# Designing a minibinder for a transglycosylase SLT domain

The target is a transglycosylase SLT domain-containing protein from Pseudomonadota, possibly a single domain of it.

Target sequence: MRPAYAQDCWTQAARTYGVDAKLLYVIASRESGLNATAVSRNKDGSFDIGIMQINSRWLPFLRRYGIDKQRLFDRCTNESVGAWILAGNITQYGANWRAVGGYNAHTLEKQRIYARKIYDSYYAERSPIPMKRAKKSSARSRVSKNSL

The site combines a helical surface, including target R57, W58, F61, W84 and Q92, with a loop around target H106. The 69-residue minibinder meets it mainly through its second and third helices.

Starting binder: MTPKEFKKLLKKRSPLFEAAKKEIEGLSLEEVAELMEKYEEILSKINPDFARYFVVILFNIYLDEQEEQ

Structure prediction before any mutation:
Amino acid sequence: MRPAYAQDCWTQAARTYGVDAKLLYVIASRESGLNATAVSRNKDGSFDIGIMQINSRWLPFLRRYGIDKQRLFDRCTNESVGAWILAGNITQYGANWRAVGGYNAHTLEKQRIYARKIYDSYYAERSPIPMKRAKKSSARSRVSKNSL
Amino acid sequence: MTPKEFKKLLKKRSPLFEAAKKEIEGLSLEEVAELMEKYEEILSKINPDFARYFVVILFNIYLDEQEEQ
């Protein structure tokens, strides 16, 4: 039960879309607690589905690829869709923490709040004593979307 | 398409984003999904990677409109 950014679906999704596998795992942990069957209802009547909490409003588009609501409960499918969304945000906003914030929110203020939560989770394993090189490394790990 | 044309298209995406904002204005979810399919089909003949990421941008523009005042 220790599959954090292992060789399986996380690594495959990350490689496919040029994003950081650890970042995908951290987003999934915060979104659903890594629960592939999670469903959350939103104020507008839509709902968020699966391990990366894919919004149901994606379904009209996703159905062209054979991805309906049931398929989004499949962990690997869900992780791939989430990676695709993150990569699109990076294309839109650049390889920075705003792109991460855009995964969950659509105003700058809310995006900053979300991104800070992901940032803190991403670095939760770090020593209380700051490590200068680690700071630089984490800032660069999201920059693998150069295929555009 | 030539590599030069491809690089030029990538650098010019800003006007494409502005045009997309205007095109999405007032559309329903179903209409946005159809627009996303149209853009993906057209753009993938030029650059499949850009096409698949551009449709995310289209959807984000739609979501931004739904959250605005």
């Amino acid at each position: 039960m220790r599959p954090a950014y292992a060789q399986d679906c996380w690594t495959q999704a990350a490689r496919t879309y040029g994003v950081d596998a650890k970042l995908l795992y951290v987003i999934a942990s915060r979104e659903s607690g890594l629960n592939a069957t999670a469903v959350s209802r939103n104020k507008d009547g839509s709902f968020d589905i699966g391990i990366m909490q894919i919004n149901s409003r994606w379904l009209p588009f996703l159905r062209r690829y054979g991805i309906d609501k049931q398929r989004l409960f499949d962990r690997c499918t869900n992780e791939s869709v989430g990676a695709w969304i993150l990569a699109g945000n990076i294309t839109q906003y650049g390889a920075n923490w705003r792109a991460v914030g855009g995964y969950n929110a659509h105003t700058l203020e809310k995006q900053r709040i979300y991104a800070r939560k992901i940032y803190d989770s991403y670095y939760a394993e770090r020593s209380p004593i700051p490590m200068k090189r680690a700071k630089k490394s984490s800032a660069r790990s999201r920059v693998s979307k150069n295929s555009l | 398409m030539t590599p030069k044309e491809f690089k030029k298209l990538l650098k010019k995406r800003s006007p494409l984003f502005e045009a997309a904002k205007k095109e999405i204005e007032g559309l329903s979810l179903e209409e946005v999904a159809e627009l996303m399919e149209k853009y993906e089909e057209i753009l993938s003949k030029i650059n499949p990677d850009f096409a698949r990421y551009f449709v995310v941008i289209l959807f984000n523009i739609y979501l931004d409109e739904q959250e605005e005042q």

All structures and outcomes here are computed, and only experiments could confirm the binding effects. Each candidate is built from, and compared with, the best design so far, called the incumbent. Substitutions are always in the binder.

## 1. How does L29->V/R52->E/N60->T compare with the starting design?

Result: It underperforms badly in silico and cannot be placed reliably. Binder L29, in helix 2, originally touches target R57 and P60. In helix 3, R52 rests against target W84, and N60 hydrogen-bonds to target N89 and Q92. Shorter threonine may not reach those partners, though any of the substitutions could be responsible.

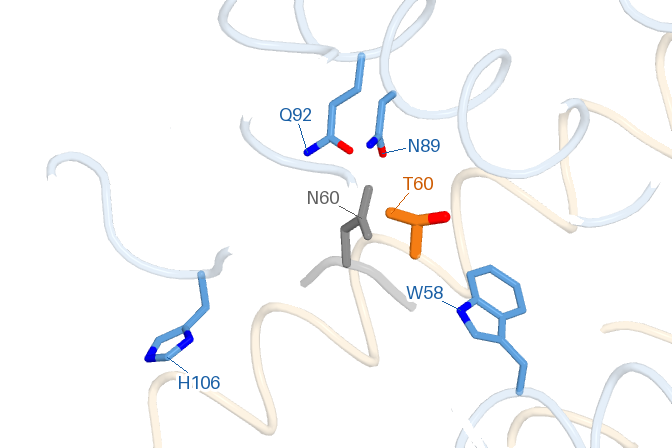
N60->T near target W58, N89, Q92 and H106, with the old side chain gray, the new one orange and target residues blue. Here and below, any dashes link polar atoms that lie close in one sampled model; the text follows the consensus of the predictions, so the two can differ.

## 2. What does V55->A/F59->L/E67->M do in helix 3?

Result: The candidate underperforms in silico. The pose shifts, and binder A55 lacks valine's contact with target F61. Binder L59 keeps target W58 but trades R57 for F61, while M67 stays against target H106. Smaller side chains at 55 and 59 probably fill this aromatic patch less well.

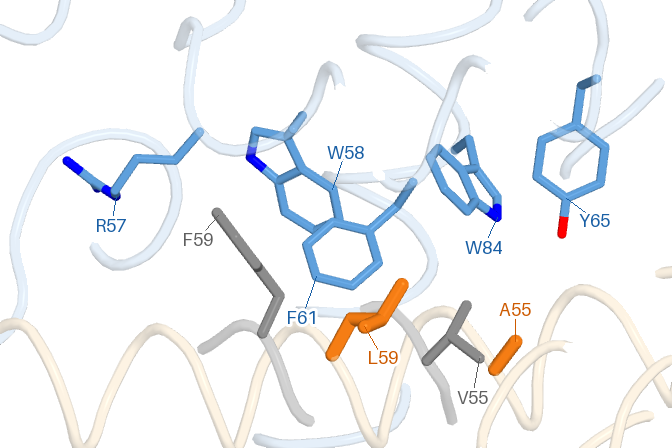
F59->L and V55->A near target R57, W58 and F61.

## 3. How does L29->E/A33->S fare in helix 2?

Result: It underperforms in silico, with no dependable pose. Both new side chains are polar, and may be poor partners for the nonpolar rings of target P60 and F61, which binder A33 touches in the incumbent.

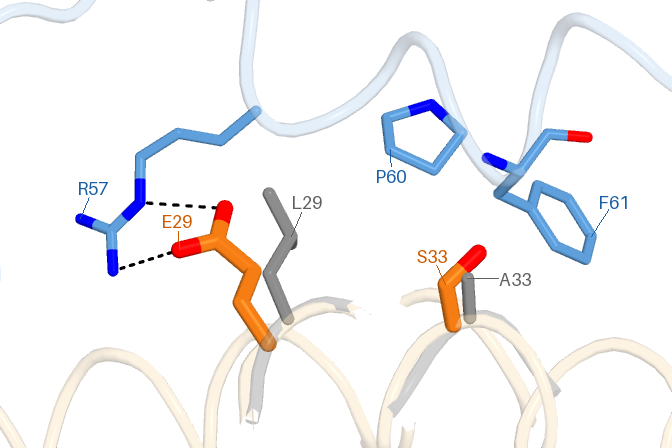
L29->E and A33->S near target R57, P60 and F61.

## 4. What follows from L63->A/E67->D?

Result: In silico, the pair underperforms. Binder A63, late in helix 3, loses leucine's contact with target H106 and only grazes R57. Binder D67 hydrogen-bonds to target H106 and forms a salt bridge with R57, but approaches the like-charged D44. Lost packing and repulsion may outweigh the gains.

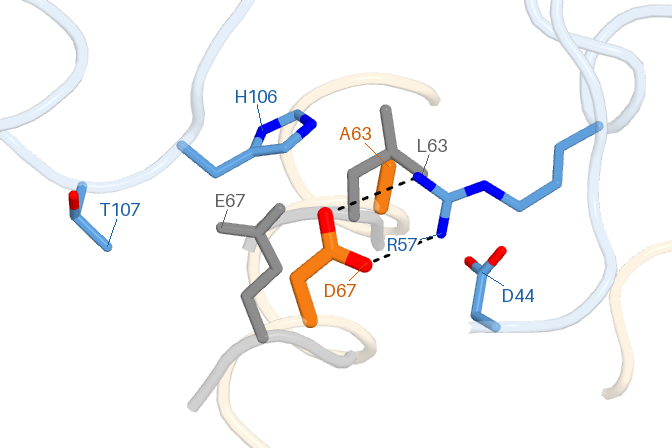
E67->D and L63->A near target D44, R57 and H106.

## 5. How does A33->D/F59->L compare?

Result: It underperforms by a wide margin in silico, and its placement is uncertain. Aspartate brings charge to a position facing target P60 and F61, while leucine removes the ring lying against target R57 and W58. Either could be costly.

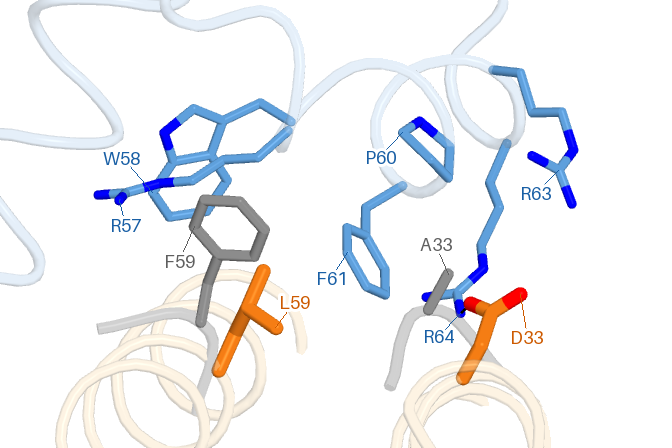
A33->D and F59->L near target R57, W58, P60 and F61.

## 6. What happens with L29->K/A33->L/F59->L?

Result: This candidate severely underperforms in silico. No reliable pose emerges, so explanations are tentative: lysine could repel target R57, leucine at 33 could crowd target P60, and the ring at 59 is again missing.

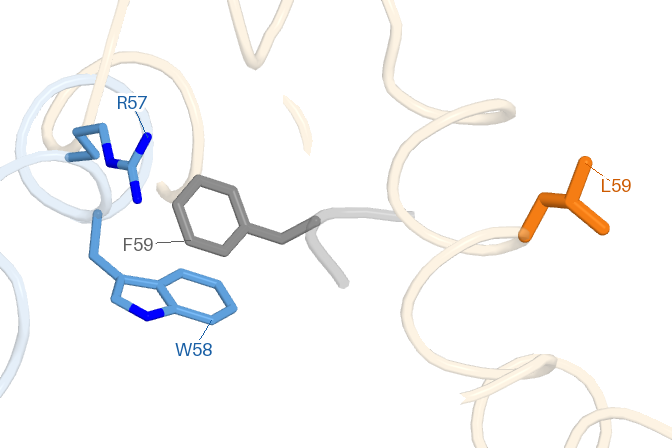
F59->L near target R57 and W58, with the variant laid onto the earlier design's pose.

## 7. Where does L29->S/E37->K/R52->Q rank?

Result: Far below the incumbent, it underperforms in silico and lacks a trustworthy pose. Binder E37, in helix 2, forms a salt bridge with target R64, which lysine would be expected to repel. The other substitutions shorten side chains touching target P60 and W84.

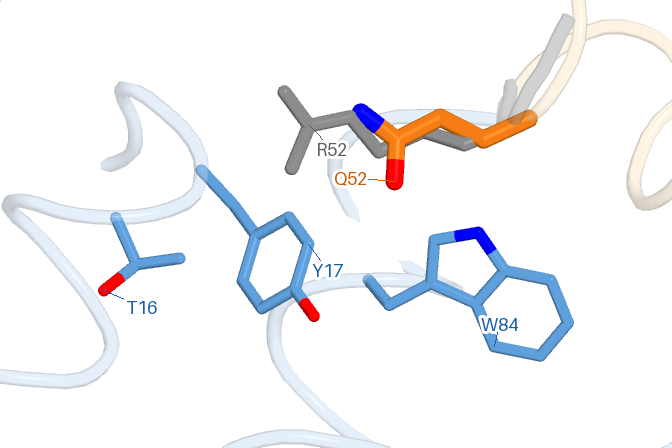
R52->Q near target Y17 and W84.

## 8. What is the effect of F6->G/F59->Y?

Result: The design underperforms in silico, without a settled placement. Binder F6 has no steady target contact here, but glycine could destabilize helix 1. Tyrosine adds a hydroxyl near target R57 and W58, an effect that cannot be separated from glycine's.

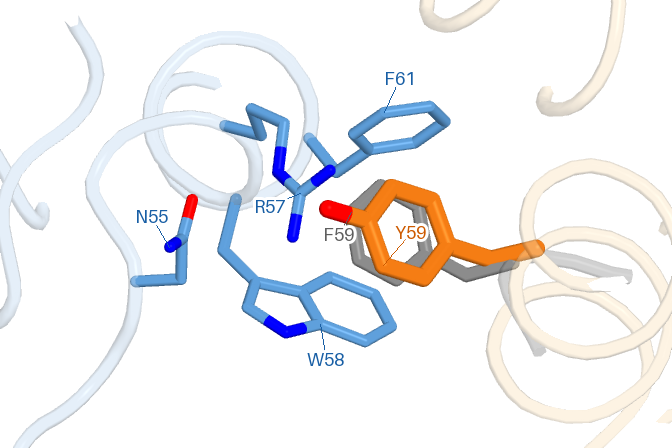
F59->Y near target N55, R57 and W58.

## 9. How does V32->F/I42->M/L63->E fare?

Result: It outperforms the incumbent in silico and replaces it. Binder E63 keeps leucine's contact with target H106 and adds a salt bridge to R57. In helix 2, F32 reaches target F61, which valine does not, while position 42 still makes no steady contact. Charge pairing and added aromatic packing are both plausible contributors.

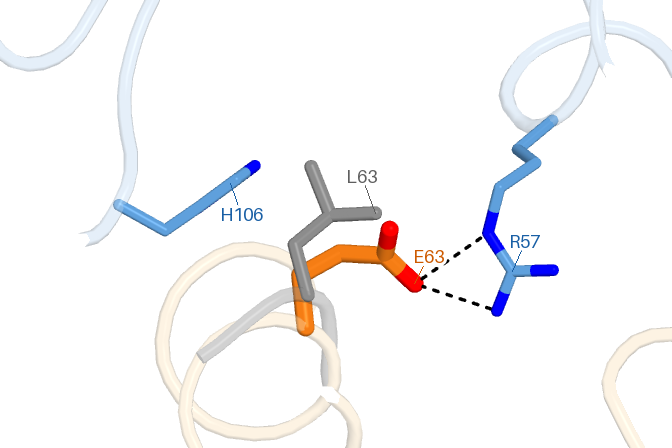
L63->E near target R57 and H106.

## 10. What does I61->L/D64->E do in helix 3?

Result: The pair outperforms in silico, and both substitutions carry forward. Binder 61 loses a faint contact with target Q92, and the longer E64 rests against target H106 without aspartate's hydrogen bond. Target F61 gains binder E37 and E40 as neighbours but loses L29, F32 and A33. These exchanges do not clearly explain the improvement.

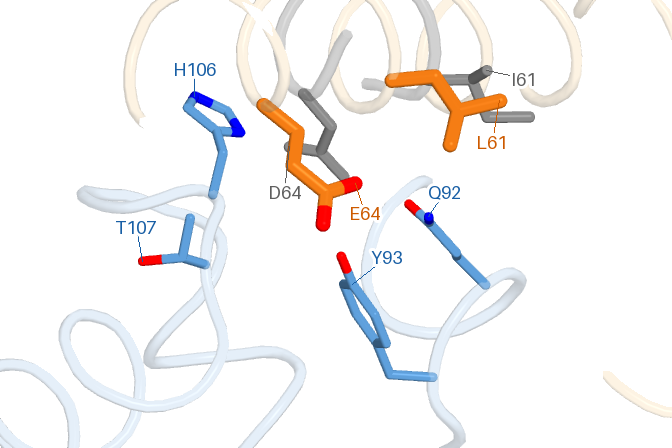
D64->E and I61->L near target Q92 and H106.

## 11. How does A33->G/Y53->Q/E63->R compare?

Result: It underperforms heavily in silico. Binder Q53 hydrogen-bonds to target T91 but loses tyrosine's contacts with Y17, W84 and A87. Binder R63 gives up the salt bridge to target R57, instead reaching the G102 backbone, and binder G33 only brushes target P60. The new hydrogen bonds apparently cannot repay these losses.

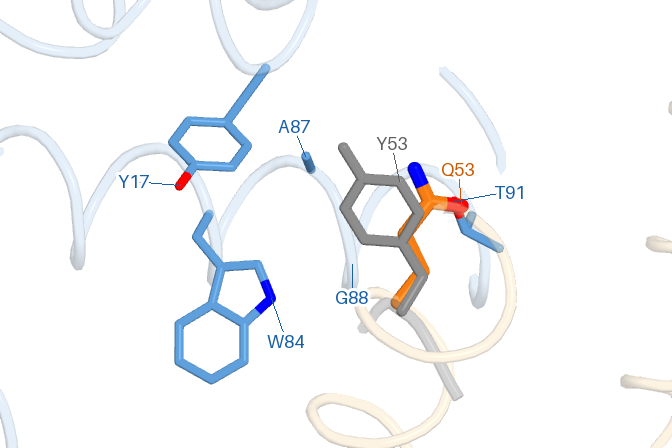
Y53->Q near target Y17, W84, A87 and T91.

## 12. What follows from V56->L/E67->Q?

Result: The candidate underperforms sharply in silico and cannot be positioned with confidence. Binder V56 fits against target W84, I85 and G88, where leucine may be too long. Glutamine removes the charge from binder E67, which hydrogen-bonds to the backbone of target H106 and T107.

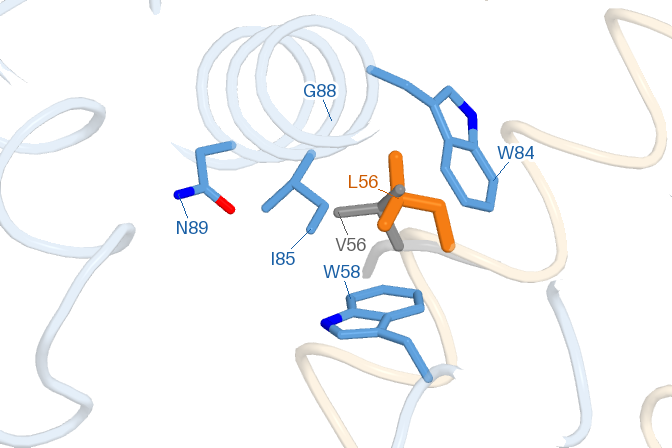
V56->L near target W84, I85 and G88.

## 13. Where does I24->V/L29->A/L61->I rank?

Result: Outperforming in silico, it becomes the incumbent. Binder 24, in helix 1, and 61 make no steady target contact before or after. Binder A29 loses target P60 and barely reaches R57, yet binder M36 and V56 gain target W58, and binder Y62 gains R57. The helices may settle more favorably, though some contacts elsewhere disappear. Leucine at 29 is evidently dispensable here.

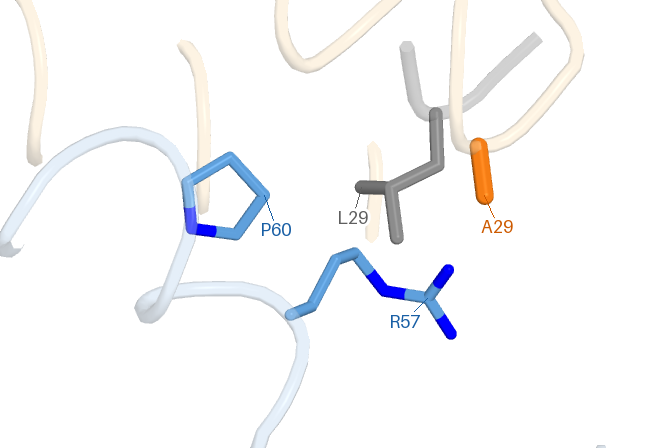
L29->A near target R57 and P60.

## 14. What happens with F6->T/R52->Y/F59->V?

Result: In silico it underperforms greatly, leaving no credible pose. In the incumbent, binder F6 touches target T91, R52 lies along target Y65 and W84, and F59 covers target R57 and W58. Shrinking both phenylalanines probably costs packing, and rigid tyrosine may not fit where arginine does.

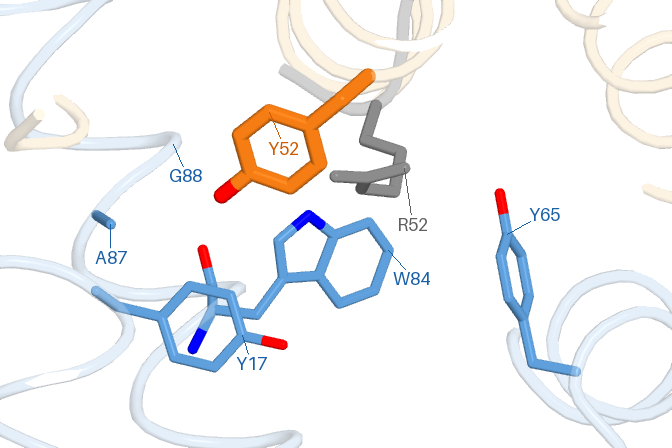
R52->Y near target Y65 and W84, with the variant laid onto the earlier design's pose.

## 15. How does F59->Y/E63->F/E64->S fare?

Result: It underperforms markedly in silico. Binder Y59 keeps target W58 but exchanges R57 for H106, and binder S64 still touches that histidine. Binder F63 retains glutamate's packing and avoids repelling target D44, but cannot form a salt bridge with R57. The bridge from binder E37 to target R64 also disappears, so lost charge pairing may matter.

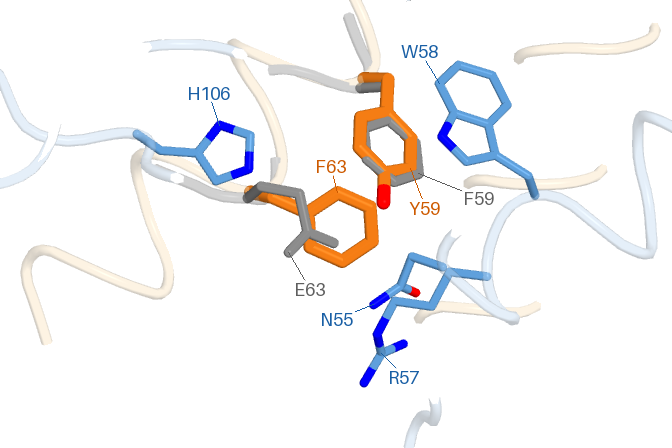
F59->Y and E63->F near target R57, W58 and H106.

## 16. What is the effect of E40->S/E63->D/E68->L?

Result: By a large margin, the candidate underperforms in silico. Binder D63 preserves the salt bridge to target R57, and L68 still touches target T107. In helix 2, S40 keeps target F61 but loses glutamate's bonds to R64 and Y65, and binder E37 also releases target R64. Losing this polar network seems the likeliest cause.

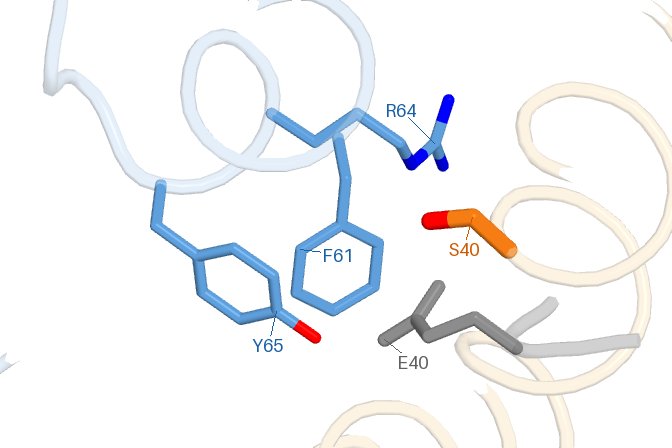
E40->S near target F61, R64 and Y65.

## 17. How does K12->E/R52->K/F59->K compare?

Result: It underperforms steeply in silico. The binder adopts a different pose, with K52 moving from target Y65 and W84 to Q92. Binder K59 makes no steady contact, plausibly because lysine suits target R57 and W58 poorly. Position 12, in helix 1, has no steady target partner in either design.

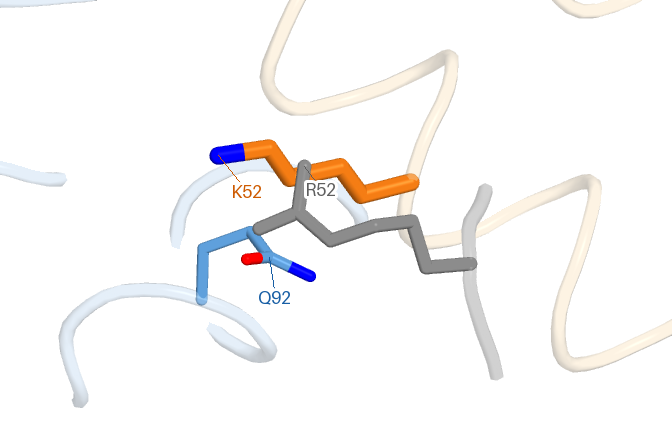
R52->K near target Q92, with the old binder laid onto the new pose.

## 18. What does F32->L/Y53->F/I57->M do?

Result: This design substantially underperforms in silico. Binder F53 keeps target T91 and gains Q92, but leaves W84, A87 and G88. Binder M57 retains target Q92, while L32 loses a marginal contact with target R57. Tyrosine's hydroxyl may help position the ring, although no candidate isolates it.

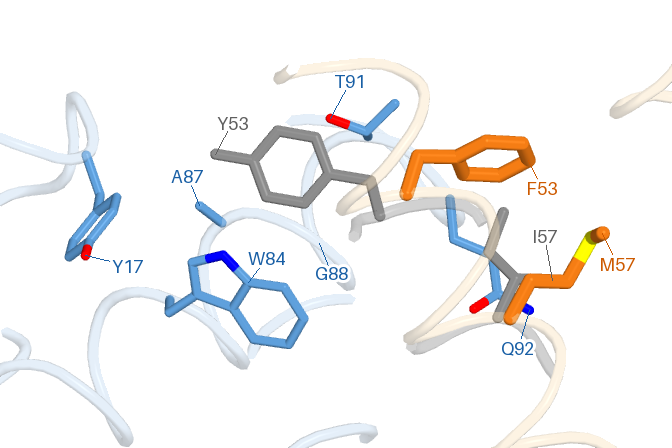
Y53->F and I57->M near target W84, A87, G88, T91 and Q92.

## What the predictions favor

Candidate 13 is the best overall, far outperforming the start in silico with a confidently predicted interface. It carries I24->V/L29->A/V32->F/I42->M/L63->E/D64->E, with position 61 restored to isoleucine.

Final binder: MTPKEFKKLLKKRSPLFEAAKKEVEGLSAEEFAELMEKYEEMLSKINPDFARYFVVILFNIYEEEQEEQ

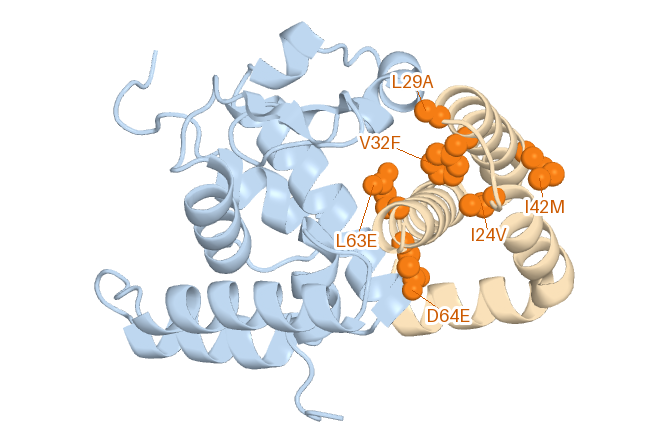
The final complex, with the target pale blue, the binder pale orange and side chains that differ from the start as orange spheres.

Because substitutions come in groups, individual preferences remain inferences. The predictions favor a nonpolar center, with binder M36, V55, V56 and F59 around target W58. Binder Y53 supplies an aromatic face, and R52 a long flexible side chain, against target W84. Small, nonpolar A33 suits target P60.

Around that center, they favor glutamates at binder 37 and 40 for target R64 and at 63 for target R57. Binder N60 offers an amide to target N89 and Q92, while E64 and E67 engage the target's H106 loop.

The modelled results argue against replacing F59 or Y53, enlarging V56, putting polar or bulky residues at 33, and neutralizing or reversing the charges that face the target's arginines.